Side-chain recognition between a nanobody and a DUF6891 protein

The target was a DUF6891 domain-containing protein from Bacillota, possibly a single domain of it. Its site was largely helical, with acidic residues beside exposed nonpolar ones.

Target sequence: MEWKSKIKNKCCADELEEMIVNYIKAGFLSNDNILKECEYYIKDFYRNECDNITKDDLIEIIEAFCKEFQNTGNQENFLKLDFTFHSLMKHGIVALHYAGYTQSDGFTDCNEVANWLEEKGENIVGCCFYTQQDLEHILHEDTTSLYISFGNYFENPTAEQIGQIIVDELSTIGFCIQWDKTANTKIAIKNFKWDKYYTDNK

Starting nanobody: ELQLVESGGGLVQAGGSLTVSCAASGRVYRIIISGWSRQAPGKERELVAVIVGISGTYYADTVKGRFTISRDNAKNTLYLQMNSLKPEDTAMYYCAALLSGSSGKTYWGQGTQVTVSG

Here is the predicted structure of the unmutated complex.
Amino acid sequence: MEWKSKIKNKCCADELEEMIVNYIKAGFLSNDNILKECEYYIKDFYRNECDNITKDDLIEIIEAFCKEFQNTGNQENFLKLDFTFHSLMKHGIVALHYAGYTQSDGFTDCNEVANWLEEKGENIVGCCFYTQQDLEHILHEDTTSLYISFGNYFENPTAEQIGQIIVDELSTIGFCIQWDKTANTKIAIKNFKWDKYYTDNK
Amino acid sequence: ELQLVESGGGLVQAGGSLTVSCAASGRVYRIIISGWSRQAPGKERELVAVIVGISGTYYADTVKGRFTISRDNAKNTLYLQMNSLKPEDTAMYYCAALLSGSSGKTYWGQGTQVTVSG
Repeated sequence: MEWKSKIKNKCCADELEEMIVNYIKAGFLSNDNILKECEYYIKDFYRNECDNITKDDLIEIIEAFCKEFQNTGNQENFLKLDFTFHSLMKHGIVALHYAGYTQSDGFTDCNEVANWLEEKGENIVGCCFYTQQDLEHILHEDTTSLYISFGNYFENPTAEQIGQIIVDELSTIGFCIQWDKTANTKIAIKNFKWDKYYTDNK
Repeated sequence: ELQLVESGGGLVQAGGSLTVSCAASGRVYRIIISGWSRQAPGKERELVAVIVGISGTYYADTVKGRFTISRDNAKNTLYLQMNSLKPEDTAMYYCAALLSGSSGKTYWGQGTQVTVSG
């Protein structure tokens, strides 16, 4: 790849490539947002290593990788997941896609959303989410399962009761679920094929 | 960092309609909740409508059925369509958003005035 020759450190070039491919395959960011993240990443971590790579180079890389890696089709699996997340919020369960990078980040994001909604009179009893890391494990083919973290905000419903609501909703839409029924483990959506791509609608 | 700029406010007759807009710039892809609040003179700011994540919408009871919140991701713009306006809807309308990782910091616009005459 011609652009990699502009980067002194091969590990930095490989990391930038992986980051762009992950964003494209995840399908949550527009090309412009991917470009902005690349520019932040280079500035913060690789200034001396990436002096020769231009904004136009990044645009060309992103466009080329979209052609190669962007998902196609009807997004059936993502739309089923999103429908379920919408339904869970009617049960007072905050449900966030692609929440933070780590599990701790995801819980923090859910807590902040719950605080907003509770200040406005909504009764929020729990949360669920998957992180950027959870999704990256599917994109890298490390697993075929999408793991869902969850929790409760009050003594009742318990965390296990929240987990059971999540499992019931996911099962109703047709997902295959594995969970040991304890709050100590994540809910696994088995054999999950990630099929989202970026659109201006979602 | 996020910046929010409202527009579209104005004077409208009771029973009329108006759309207000909120243009967002900065790390817009990190928004995890966004919405509209309003503040009438001498009153506390109150939530009007929100979008949670990608899809979940919530409305205050006082506006449910009359107001619609929506988002145009291509323009990074949040809209509030206000129908069947009443004099009690008169307020400064503020756009607000929360970013992932902001430790609860709410970003606010400067507001746009909506006045519903009688």

Both chains are numbered sequentially, without an antibody numbering scheme. Initially, the binder's CDR1 reached target Glu37 and Val113, CDR2 lay against Phe28, Met89 and Leu117, and CDR3 met Asp109, Glu112 and Trp116. All structures and effects on binding were computed, not measured. Each variant was made from the best design so far, called the reference, and compared with it.

1. Binder Ile32, which rested against target Asp109 and Val113, was changed to Leu. The predicted consequence was preserved binding. Leucine kept both contacts, suggesting that this CDR1 position tolerated either branching pattern. The starting design remained the reference.

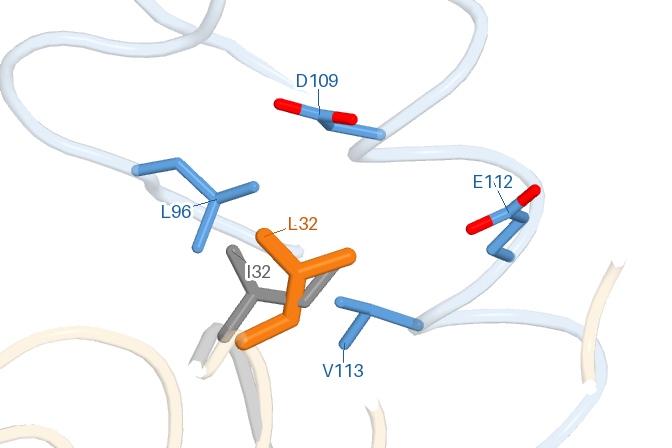
Ile32 to Leu near target Asp109 and Val113, with the old side chain gray, the new one orange and target residues blue. Here and below, any dashes link polar atoms that lie close in one sampled model; some don't hold up in repeat predictions, and the text doesn't count them.

2. Four substitutions came together: Arg27 to His, Ile33 to Asp, Ile54 to Val and Gly104 to Ser. Arg27 had formed a salt bridge with target Glu37, Ile33 had covered Val113, Trp116 and Leu117, Ile54 had met Phe28 and His97, and Gly104 had grazed Glu112. This variant's predicted binding was far weaker than that of the reference. No reliable pose emerged. A carboxylate on a nonpolar patch was a plausible cause, though it was not tested alone.

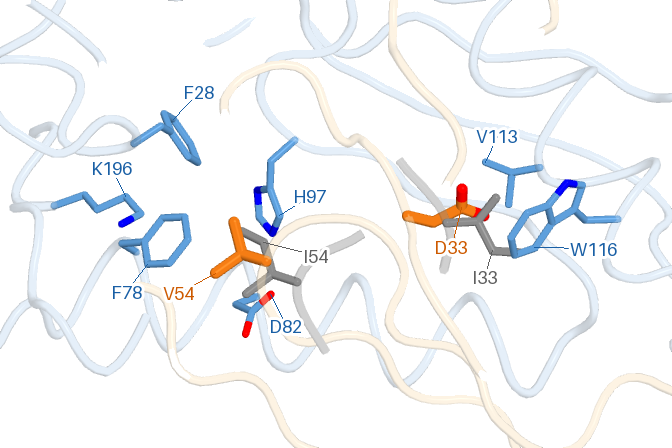
Ile54 to Val and Ile33 to Asp, with target Phe28, His97, Val113 and Trp116.

3. In CDR2, Tyr58 to Glu replaced a ring lying against target Met89, Leu117 and Glu122. The model indicated essentially unaltered binding. Glutamate met Lys120 and sat near the like-charged Glu122, so the ring appeared dispensable. The substitution was not kept.

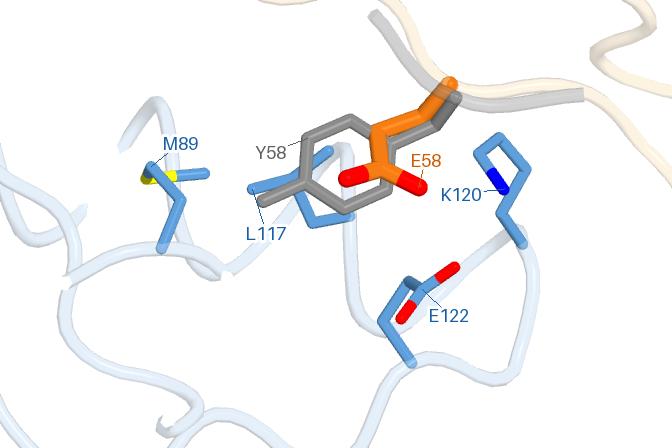
Tyr58 to Glu, with target Met89, Leu117, Lys120 and Glu122.

4. In CDR1, Tyr29 to Ser shortened a residue that touched target Leu29 and Asn33 and hydrogen-bonded to Glu37. Predicted engagement of the target intensified, and this variant became the reference. Serine retained the Leu29 contact and the bond to Glu37, perhaps offering a hydroxyl with less bulk to accommodate.

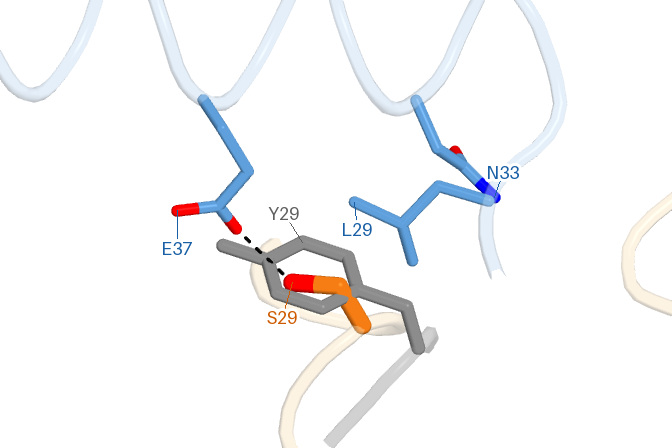
Tyr29 to Ser, with target Leu29, Asn33 and Glu37.

5. Gly56 to Tyr added a ring where CDR2 had only brushed target His86. The resulting binder was predicted to be comparable to the reference and was not adopted. Tyrosine lay against His86, Met89 and Lys90, but binder Ile33 lost target Leu117, possibly offsetting the gain.

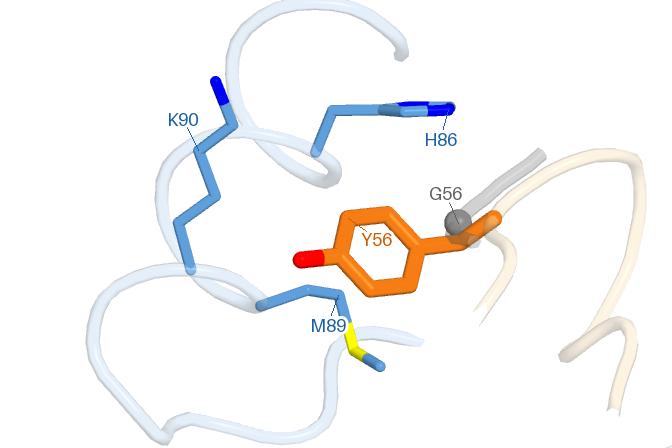
Gly56 to Tyr, with target His86, Met89 and Lys90.

6. This variant combined Val28 to Thr, Ser34 to Ala, Val52 to Ile and Ser55 to Gly. Val28 had grazed target Asn33, Ser34 had lacked a steady partner, Val52 had met Met89 and Val113, and Ser55 had hydrogen-bonded to Asp82 and His86. The computed consequence was preserved binding, and the reference stood. Thr28 bonded to Asn33 and Ala34 brushed Trp116, while Ile52 kept only Met89 and Gly55 lost the serine's bonds. Gains and losses may have cancelled.

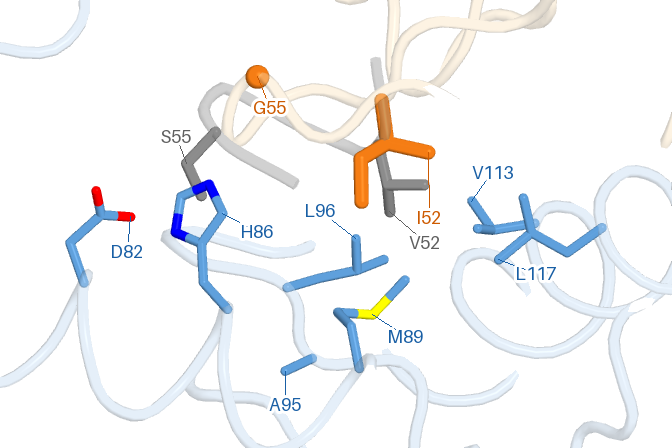
Val52 to Ile and Ser55 to Gly, with target Asp82, His86, Met89 and Val113.

7. Val28 to Ala and Ser29 to Ala accompanied Tyr58 to Arg and Gly101 to Glu. Ser29 had bonded to target Glu37 and Tyr58 had touched Leu117, while Val28 and Gly101 had skimmed Asn33 and Asp109, respectively. Modelled binding was on par with that of the reference, which was retained. Arg58 formed a salt bridge with Glu122, possibly balancing the lost Glu37 bond and the approach of Glu101 to the acidic Asp105.

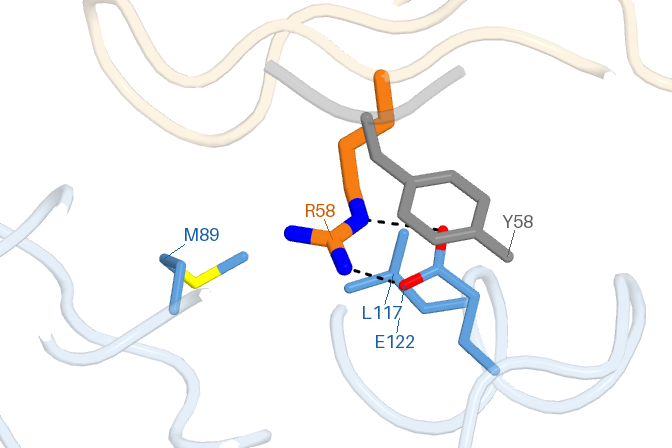
Tyr58 to Arg, with target Met89, Leu117 and Glu122.

8. The substitutions were Val52 to Ile, Tyr58 to Lys, Leu99 to Phe and Thr106 to Ser. Val52 had touched target Met89 and Val113, and Tyr58 had met Leu117. In CDR3, Leu99 had grazed Glu112, and Thr106 had both pressed against and hydrogen-bonded to Trp116. The model indicated impaired binding. Ile52 exchanged Val113 for Leu117, Lys58 paired with Glu122, Phe99 stayed peripheral, and Ser106 kept only the hydrogen bond. Poorer coverage of Trp116 may have contributed.

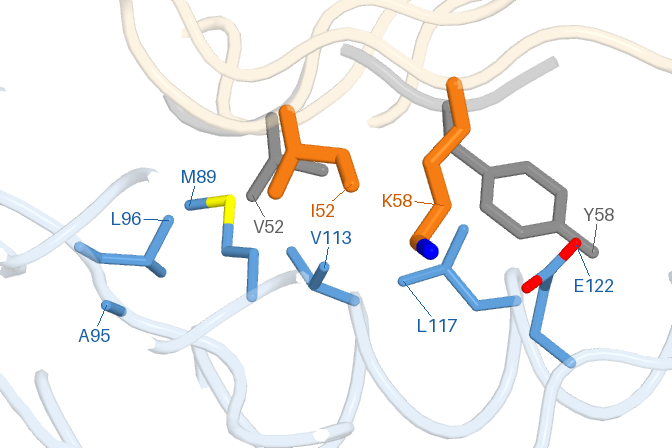
Val52 to Ile and Tyr58 to Lys, with target Met89, Val113, Leu117 and Glu122.

9. Ile54 to Leu, Ser55 to Gly, Tyr58 to Asp and Gly104 to Ala were combined. Ile54 had contacted target Phe28, Phe78 and His97, and Tyr58 had met Leu117. Ser55 had bonded to Asp82 and His86, and the Gly104 backbone to Glu112. Predicted engagement persisted about unchanged, leaving the reference in place. Those hydrogen bonds disappeared, but Leu54 kept its aromatic neighbours and Asp58 paired with Lys120, perhaps compensating despite nearby Glu122.

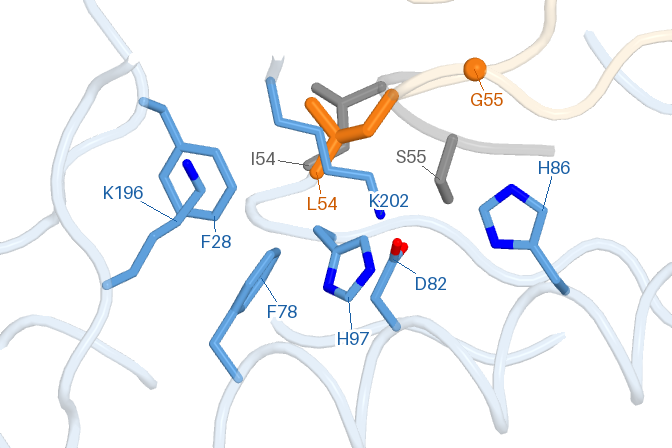
Ile54 to Leu and Ser55 to Gly, with target Phe28, Phe78, Asp82, His86 and His97.

10. Ile32 to Met, Gly56 to Tyr, Leu99 to Arg and Gly104 to Ala were combined. Ile32 had touched target Asp109 and Val113, Gly56 had brushed His86, and Leu99 had grazed Glu112, to which Gly104 bonded. This binder was a stronger predicted hit than the reference and replaced it. Met32 reached Ala99, Tyr56 covered His86 and Met89, and Arg99 formed a salt bridge with Glu37, while Ala104 made only light contacts. Binder Arg30 also gained hydrogen bonds to the target backbone at Tyr98 and Gly100. Charge pairing and these bonds plausibly helped, but no single substitution could be credited, and Tyr56 alone had been neutral.

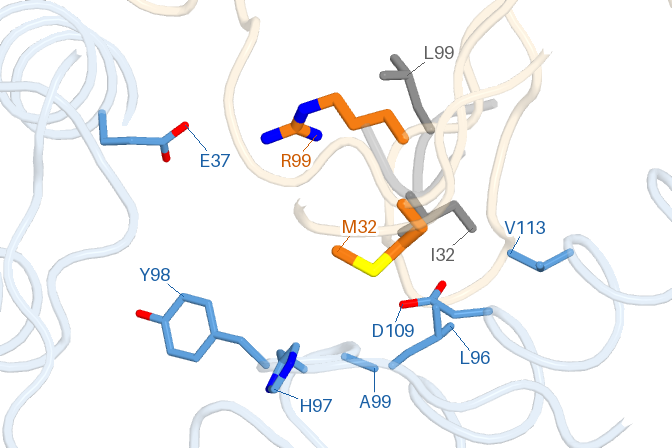
Ile32 to Met and Leu99 to Arg, with target Glu37, Tyr98, Ala99 and Asp109.

11. Gly26 to Ala added a methyl group where CDR1 skimmed target Lys36 and Tyr40. The predicted consequence was greatly weakened binding. Alanine made the same light contacts, which did not explain the loss. However, binder Arg30 lost its bonds to Tyr98 and Gly100, suggesting that glycine permitted a loop shape that alanine disfavored.

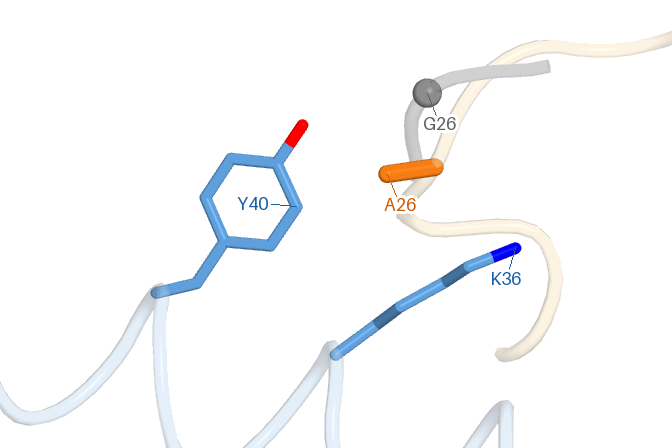
Gly26 to Ala, with target Lys36 and Tyr40.

12. Arg27 to Val accompanied Ala96 to Phe, Leu98 to Tyr and Thr106 to Trp. Arg27 had paired with target Glu37, and the three CDR3 residues had lain against Trp116. Predicted binding was far weaker than that of the reference. Phe96 and Trp106 still met Trp116, but Tyr98 left it and bonded to Asp109. Val27 could not form the salt bridge, and binder Arg30 lost target Tyr98. Either the missing charge or crowding by the new rings could have been responsible.

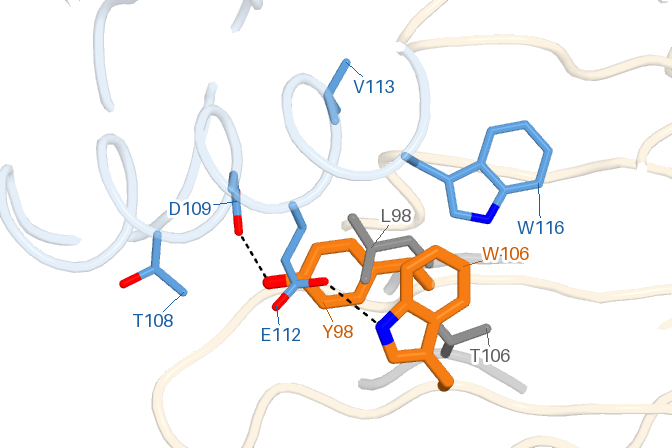
Leu98 to Tyr and Thr106 to Trp, with target Asp109, Glu112 and Trp116.

13. Ser102 to Tyr enlarged a CDR3 residue that lightly touched target Asp105 and Thr108. The model indicated essentially unaltered binding, and the reference stood. The ring merely brushed Asp105, as might be expected at the rim of an interface.

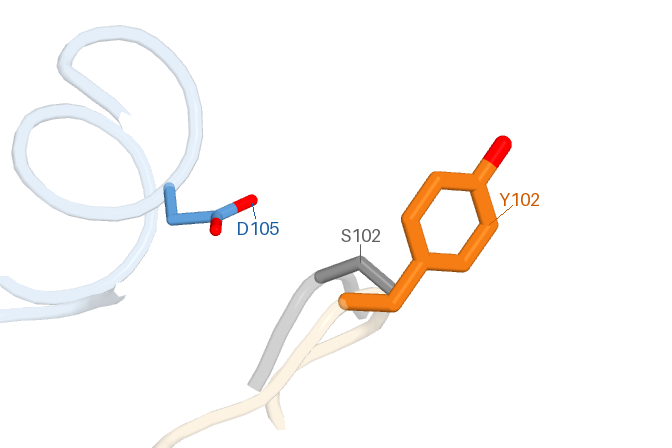
Ser102 to Tyr, with target Asp105.

14. This variant carried Gly26 to Tyr, Leu98 to Asn, Gly101 to Arg and Ser102 to Asn. Gly26 had skimmed target Lys36 and Tyr40, Leu98 had rested on Glu112 and Trp116, and the other two had grazed Asp105 and Thr108. Predicted engagement waned sharply. The binder could not be placed reliably, so its contacts were unknown. Loss of Gly26 was a likely contributor, given variant 11, and a polar residue facing Trp116 may have added to it.

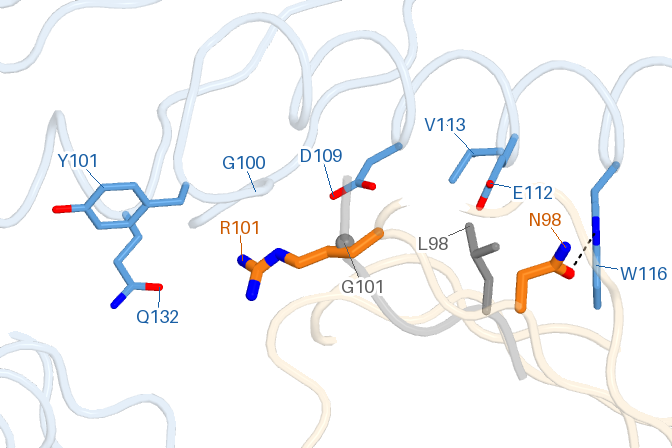
Gly101 to Arg and Leu98 to Asn, with target Asp109, Glu112 and Trp116.

15. Ile54 to Leu was tried alone, at the CDR2 position facing target Phe28, Phe78 and His97. This binder was predicted to be comparable to the reference and was not adopted. Leucine kept the same partners, suggesting that the aromatic cluster accepted either isomer.

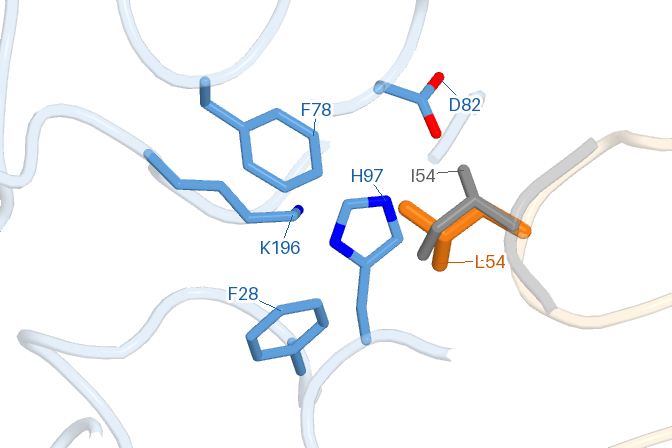
Ile54 to Leu, with target Phe28, Phe78 and His97.

The best design was variant 10, carrying Tyr29 to Ser, Ile32 to Met, Gly56 to Tyr, Leu99 to Arg and Gly104 to Ala. Its predicted binding was far stronger than that of the starting nanobody, and its interface was modelled with confidence.

Final sequence: ELQLVESGGGLVQAGGSLTVSCAASGRVSRIMISGWSRQAPGKERELVAVIVGISYTYYADTVKGRFTISRDNAKNTLYLQMNSLKPEDTAMYYCAALRSGSSAKTYWGQGTQVTVSG

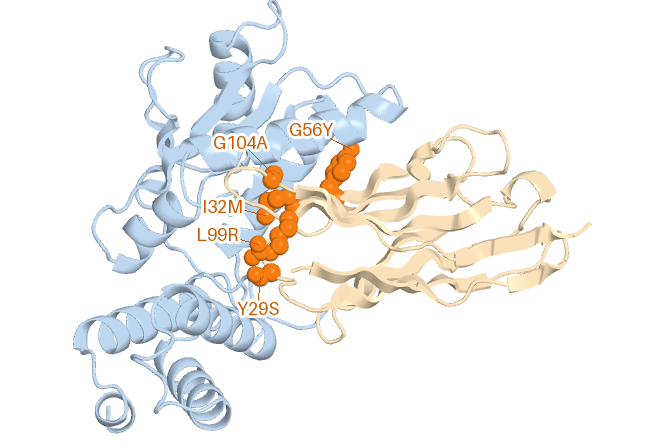
The final complex, with the target pale blue, the binder pale orange and side chains that differ from the start as orange spheres.

Overall, the predictions favored a binder that met the target's acids with basic or hydroxyl side chains: Arg27, Arg99 and Ser29 at Glu37, and Ser100 at Asp109. Binder Arg30 bonded to the target backbone, apparently helped by glycine at position 26. Nonpolar contact came from modest aliphatic residues, with Ile33, Val50, Ala96 and Leu98 joining Thr106 around target Trp116, and Ile or Leu at position 54 facing Phe28 and Phe78. Binder Met32 and Tyr56 added contact of unproven individual value, while positions 55, 58 and 102 tolerated change. The predictions argued most directly against replacing Gly26. On the less certain evidence of combined substitutions, they also disfavored removing Arg27, placing an acid at position 33, and surrounding target Trp116 with bulky rings or more polar side chains.